# Shaping a minibinder against an RCK N-terminal domain-containing protein

The target is a bacterial RCK N-terminal domain-containing protein.

Target sequence: MKVVILGCGRSGASLALQLAAMNHQVTVIEKSPESLRRLGKTYPCRIVLGNGLDLDTLEKADIKDCNAFFAMTRGDNTNLMAAQIVQRNFRVERVAVKVADPLRAEAYRKLGLFTINAAALLAGMCRDWLLGEEFKPIDHYNVDGVEVEL

Starting binder: MNLTVDNLRKIIKKHSPDSDEDEFDEYVKVLKQFGYIDENNKFLEEEPVKFLAFLMAKDEKGYEAILEDIKKY

The two are predicted to dock like this:
């Protein structure tokens, strides 16, 4: 598959390396060159340096021809804006979005974005492990969110 | 629709006064780049208005209030 990943943080880099090891064509968009160190000394993916909200950056990443897009920066608003543009303007069929705020993750899920909240998953899985419960599909954990003051 | 960027900015400020205006301006630049806002700062489609409203709103009640006010345009 041809995959575009926005953000080379821990999760973005890990995903990029895993998909590249499976022989997918991976492009990573990152604005900070120092973050590319997470891919290692020799990385088996294409790099586009730039802002993932910029048209020029998305075109350099060949977004029009990609099979899947992942918005995985540290900024929820950047991730959500990029994902909506990629899904609707470029009609990429498979779009996933990392959203740190569980209430926003749930709300955007209702609007048709596939959102993933790592904190909600971790908390829910830890609760189920403690209680001896089986782990559930991701959607179960995404909607179990409890309001947490930041 | 006959909604301008300035109209939406005022509506968002009314219902989400803590919203970041620099962030709003940055997202307007993005939406212009992709052809959702014309040269007169008018929104050409309702969907990008909802994108921006939802990103800028503090909570679901603020978002619904913004959507109600944009119906006037």
């Amino acid at each position: 598959m041809k995959v575009v990943i926005l953000g080379c943080g821990r999760s973005g880099a890990s995903l990029a390396l895993q998909l590249a090891a499976m022989n997918h064509q991976v492009t990573v968009i990152e604005k900070s060159p120092e973050s590319l160190r997470r891919l290692g000394k020799t990385y088996p993916c294409r790099i586009v340096l730039g802002n993932g909200l910029d048209l020029d950056t998305l075109e350099k990443a060949d977004i029009k021809d990609c099979n899947a897009f992942f918005a995985m920066t540290r900024g929820d608003n950047t991730n959500l804006m990029a994902a909506q543009i990629v899904q609707r303007n470029f009609r990429v069929e498979r779009v996933a979005v990392k959203v740190a705020d569980p209430l926003r993750a749930e709300a955007y899920r209702k609007l048709g974005l596939f959102t993933i909240n790592a904190a909600a998953l971790l908390a829910g899985m830890c609760r189920d492990w403690l209680l001896g419960e089986e782990f559930k599909p991701i959607d179960h954990y995404n909607v179990d969110g409890v309001e947490v003051e930041l | 629709m006959n909604l301008t960027v300035d109209n939406l900015r005022k509506i968002i400020k009314k219902h989400s006064p803590d919203s970041d205006e620099d962030e709003f301006d940055e997202y307007v630049k993005v939406l212009k780049q992709f052809g959702y806002i014309d040269e007169n700062n008018k929104f050409l489609e309702e969907e990008p208005v909802k994108f921006l409203a939802f990103l800028m709103a503090k909570d679901e009640k603020g978002y619904e209030a913004i959507l109600e006010d944009i119906k006037k345009y």

Every structure and outcome here reflects a computer model's view of the interface, not a lab measurement.

## Helix 2 and the loop beyond it

Trial 1 makes Y27F + F34H in the binder's helix 2. Y27 hydrogen-bonds to target N77 and rests against N77 and M81, while F34 sits among target L55, L58, I85 and F90. Predicted affinity is about unchanged, so the starting design remains the template, the best design so far.

F27 loses the hydrogen bond but reaches target L53. H34 gives up target L58 and hydrogen-bonds to N89 and the L53 backbone. The edits may both be neutral, or they may cancel.

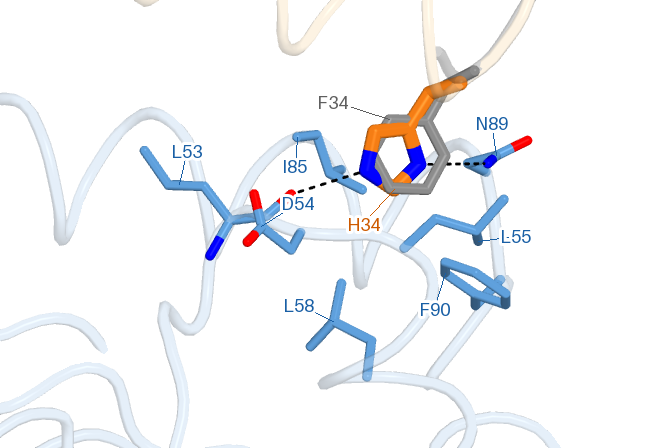
F34H, with the old side chain in gray, the new one in orange, and target residues including L53, L55, I85 and N89 in blue. The close-ups each come from a single predicted structure, whose polar contacts are dashed; the text counts only contacts that most of the models share.

Trial 2, F34W, enlarges the ring facing target L55, L58, I85 and F90. The edit is predicted to disfavor binding. The binder cannot be placed reliably, perhaps because tryptophan is too bulky for this patch.

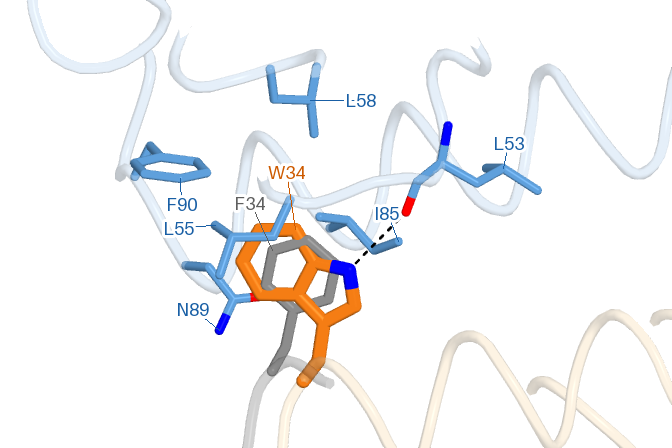
F34W beside target L55, L58, I85 and F90.

Trial 3, E45D, shortens a binder loop residue with no lasting target contact. With this edit, binding is expected to be comparable, and the template stays. D45 also makes no stable contact, which probably explains the indifference.

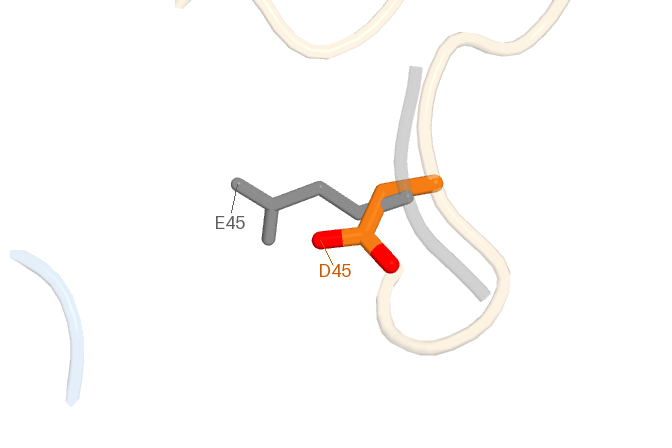
E45D, with no target residue close enough to show.

## Binder position 27 and target N77 and M81

Trial 4 makes Y27F alone, removing the hydroxyl from the ring that hydrogen-bonds to target N77 and lies against M81. The model suggests that affinity is higher than before, and this variant becomes the template.

F27 touches target L53, N77 and M81, and binder E23 now leans on N77. A fully nonpolar ring seems to suit the leucine and methionine here. The result also implies that F34H offset this gain in trial 1.

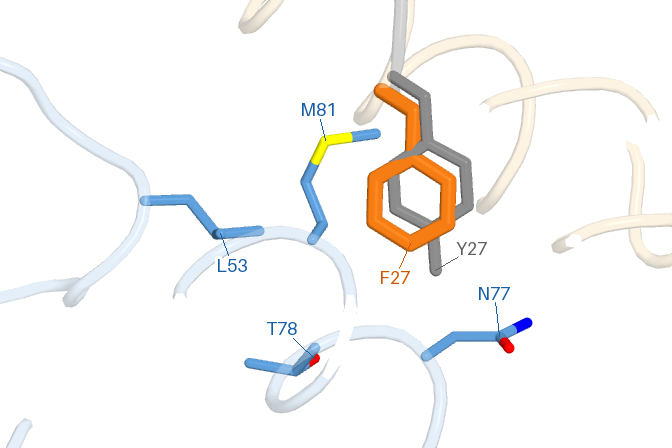
Y27F among target L53, N77, T78 and M81.

Trial 5, F27S, replaces that ring on target L53, N77 and M81 with a small polar group. The variant is predicted to perform worse than the template. S27 only grazes target M81, and binder L55 loses its own contact with M81. Serine probably leaves a gap.

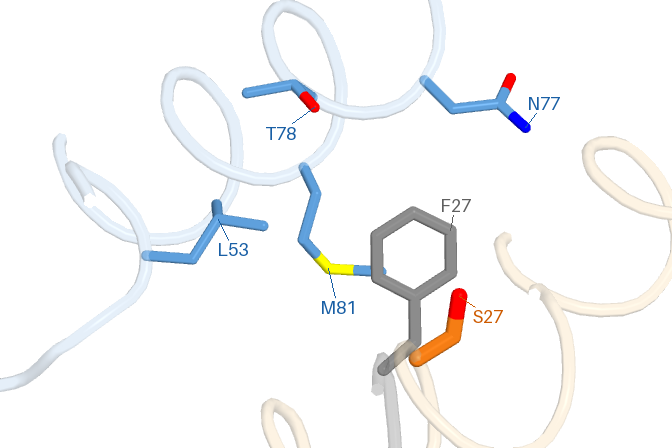
F27S near target L53, N77 and M81.

Trial 6, F27Q, puts a longer polar side chain in place of the same ring. Predicted affinity is reduced. Q27 reaches target M81 but misses L53 and N77. Binder Q33 gains a hydrogen bond to the target's L53 backbone, apparently too little to replace the ring's broad nonpolar face.

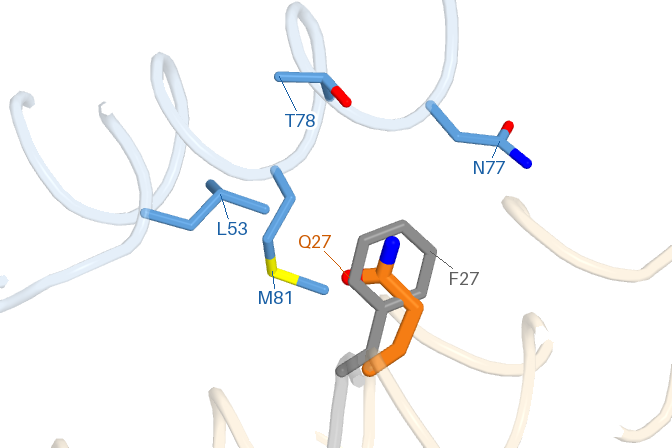
F27Q beside target L53, N77 and M81.

## Helix 3 and its neighbors

Trial 7 makes L55W in helix 3. Binder L55 nestles against target N77, L80 and M81, with a backbone hydrogen bond to R104. The edit is predicted to strongly disfavor binding. No convincing bound arrangement emerges, suggesting that this space cannot hold tryptophan's rigid double ring.

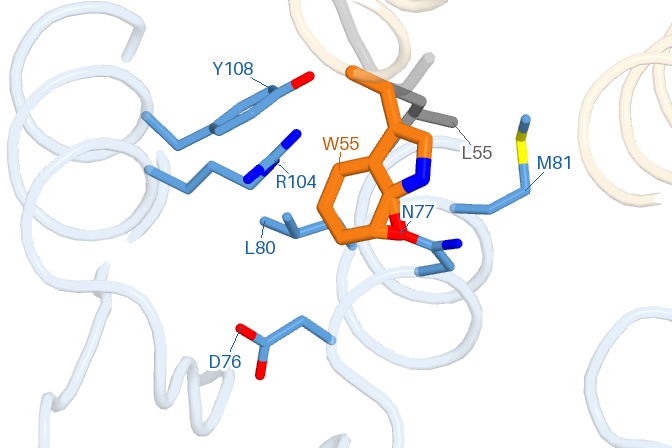
Binder L55W among target N77, L80, M81 and R104.

Trial 8, Y36S, trims a binder loop tyrosine that touches and hydrogen-bonds to target N89. Binding is expected to be comparable, so the template keeps Y36. S36 has no lasting target contact, which suggests that the tyrosine's link to N89 adds little.

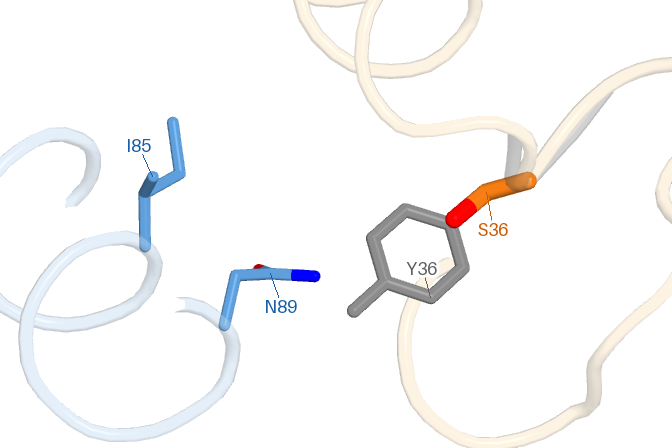
Y36S near target I85 and N89.

Trial 9 combines F27E + F54V. Binder F27 covers target L53, N77 and M81, while F54, in helix 3, lies against target A107, Y108 and L111. The model suggests that affinity is far lower than before.

The complex has no dependable predicted structure. Placing a charge against nonpolar residues is a plausible cost, and valine may be too short at 54, but the two effects cannot be separated.

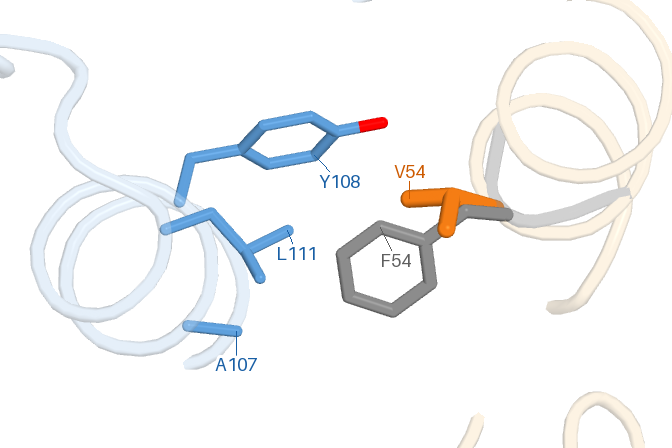
F54V laid onto the earlier design's pose, with target A107, Y108 and L111.

Trial 10, F54L, changes only the ring on target A107, Y108 and L111. The variant is predicted to perform on par with the template, which stays. L54 loses target L111 but keeps A107 and Y108, so a medium-sized nonpolar side chain seems sufficient.

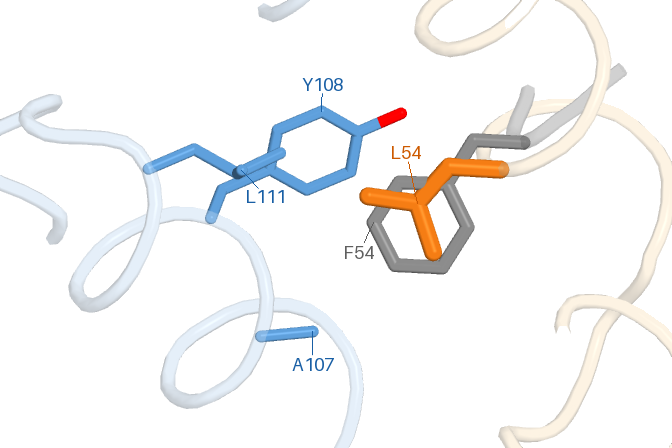
F54L beside target A107, Y108 and L111.

Trial 11 makes F27H + K50V, changing the ring on target L53, N77 and M81 and a helix 3 lysine with no stable target contact. Predicted affinity is sharply reduced, and the binder's placement becomes uncertain.

Histidine's polarity may be at fault, in line with serine and glutamine at 27. However, valine is a poor helix former, so K50V could also contribute.

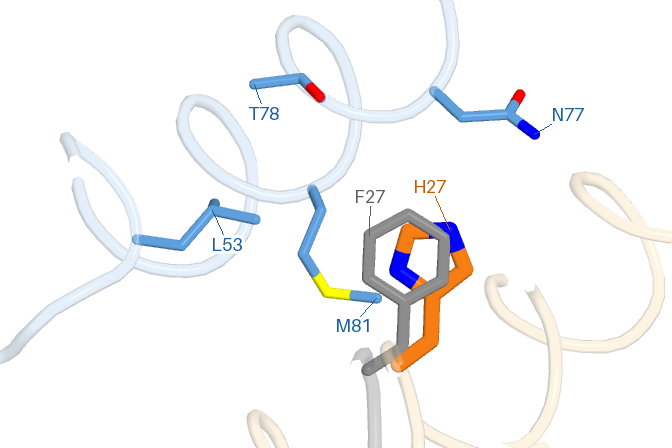
F27H among target L53, N77, T78 and M81.

## Around target L53 and I85, and the binder loop

Trial 12 makes V30A + F34I in helix 2. In the current template, V30 touches target L53 and M81, and F34 touches target L55, I85, N89 and F90. The pair is predicted to favor binding, and both edits enter the template.

A30 just brushes target L53 and I85, I34 keeps only I85, and binder E26 now rests on L53. Less bulk may let the helix settle more comfortably, though the contacts do not clearly explain the gain and neither edit is tested alone.

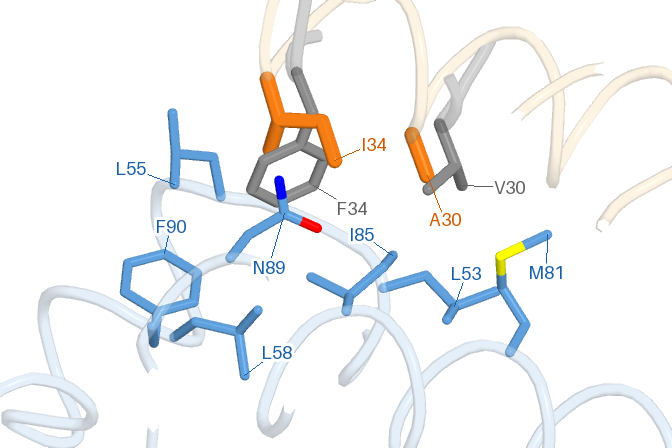
V30A + F34I with target L53, L55, M81, I85 and F90.

Trial 13 repeats E45D on the new template, where the loop glutamate still lacks a steady target partner. Binding is expected to be comparable, and E45 stays. D45 finds no partner either, so the shorter side chain probably changes little.

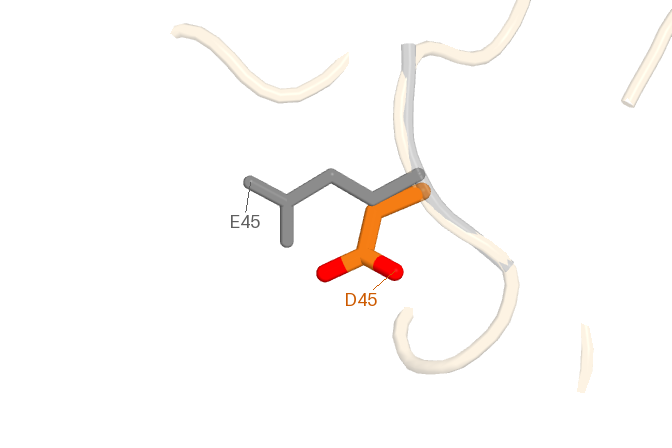
E45D, with no target residue within drawing range.

Trial 14, A30Y, puts a large ring where alanine skims target L53 and I85. The model suggests that affinity falls far below the template's. It finds no reliable placement, probably because tyrosine crowds the narrow space between helix 2 and the target.

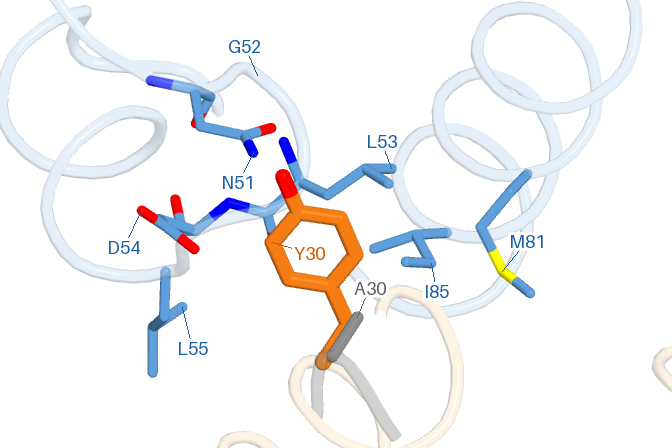
A30Y laid onto the earlier design's pose, near target L53, L55, M81 and I85.

## Across both binding helices

Trial 15 combines F27L + Q33K. Binder F27 lies on target L53, N77 and M81, while Q33, also in helix 2, touches target L55 and hydrogen-bonds to its backbone. The variant is predicted to perform far worse than the template.

There is no trustworthy complex to inspect. Leucine may cover the patch less well than a flat ring, or lysine may disrupt the backbone hydrogen bond.

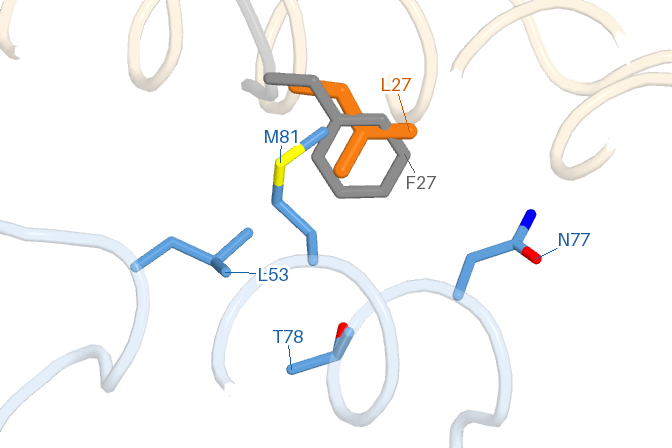
F27L beside target L53, N77 and M81.

Trial 16 makes F51L + L55A in helix 3. F51 touches target M81 and Q84. Binder L55 contacts target N77, L80 and M81, with backbone hydrogen bonds to R104 and Y108. Predicted affinity is reduced.

L51 keeps only target Q84, and A55 only the backbone bond to R104. Binder F54 and A57 gain backbone bonds to R104, but these apparently cannot make up for uncovering target L80 and M81.

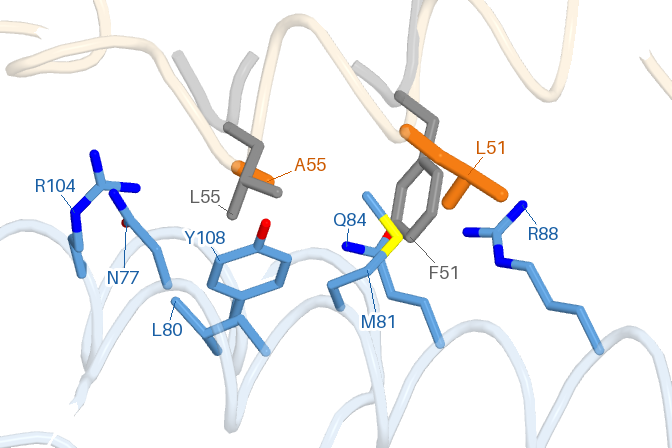
F51L + L55A with target N77, L80, M81, Q84 and R104.

Trial 17 makes I34F + P48M. Binder I34 touches only target I85, and P48, early in helix 3, has no lasting target contact. The pair is predicted to strongly favor binding and enters the template.

F34 spreads over target L55, L58, I85, N89 and F90, while M48 reaches target Q84 and R88. Binder E45 gains a salt bridge to R88 and Q33 a hydrogen bond to target D54, although binder L55 loses its backbone bonds to R104 and Y108. Fuller packing from both helices is a likely reason, with each edit's share unknown.

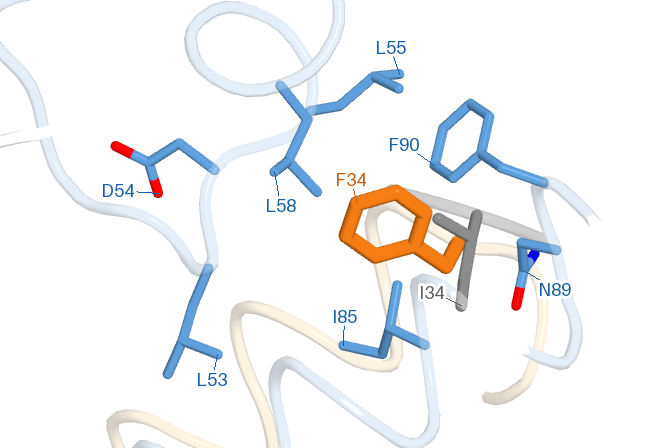
I34F among target L55, L58, I85, N89 and F90.

## The whole interface

The best design overall comes from trial 17. It differs from the start by Y27F + V30A + P48M, with position 34 back to phenylalanine. Its interface is confidently modelled, and its predicted binding is far better than the start's.

Best design: MNLTVDNLRKIIKKHSPDSDEDEFDEFVKALKQFGYIDENNKFLEEEMVKFLAFLMAKDEKGYEAILEDIKKY

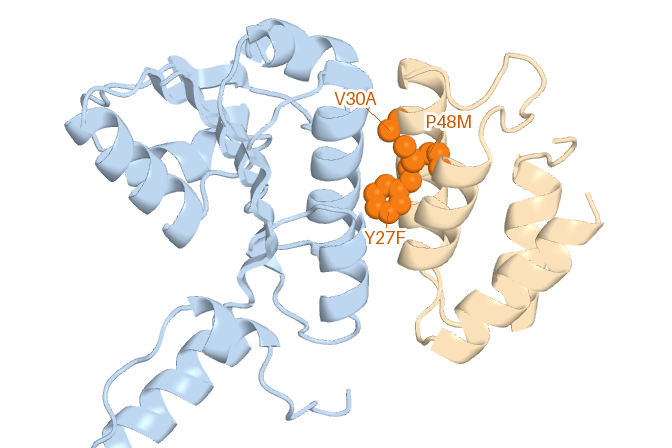
The final complex, with the target in pale blue, the binder in pale orange and side chains that differ from the start as orange spheres.

On binder helix 2, the predictions favor phenylalanine at 27, against target L53, N77 and M81. They also favor a small residue at 30 together with phenylalanine at 34, which fills the patch around target L55, I85 and F90.

On helix 3, they favor nonpolar side chains: methionine at 48 near target Q84 and R88, phenylalanine at 51 and leucine at 55 over target L80 and M81, and phenylalanine or leucine at 54 against target A107 and Y108. Support for A30, M48 and F51 comes from paired edits. Binder E23, E26, Q33 and E45 add polar contacts around this core, while Y36 appears replaceable.

The predictions argue against swapping the ring at 27 for a polar side chain, placing histidine at 34, or shrinking 51 and 55 together. They also disfavor extra bulk in the core, whether tyrosine at 30 or tryptophan at 34 or 55.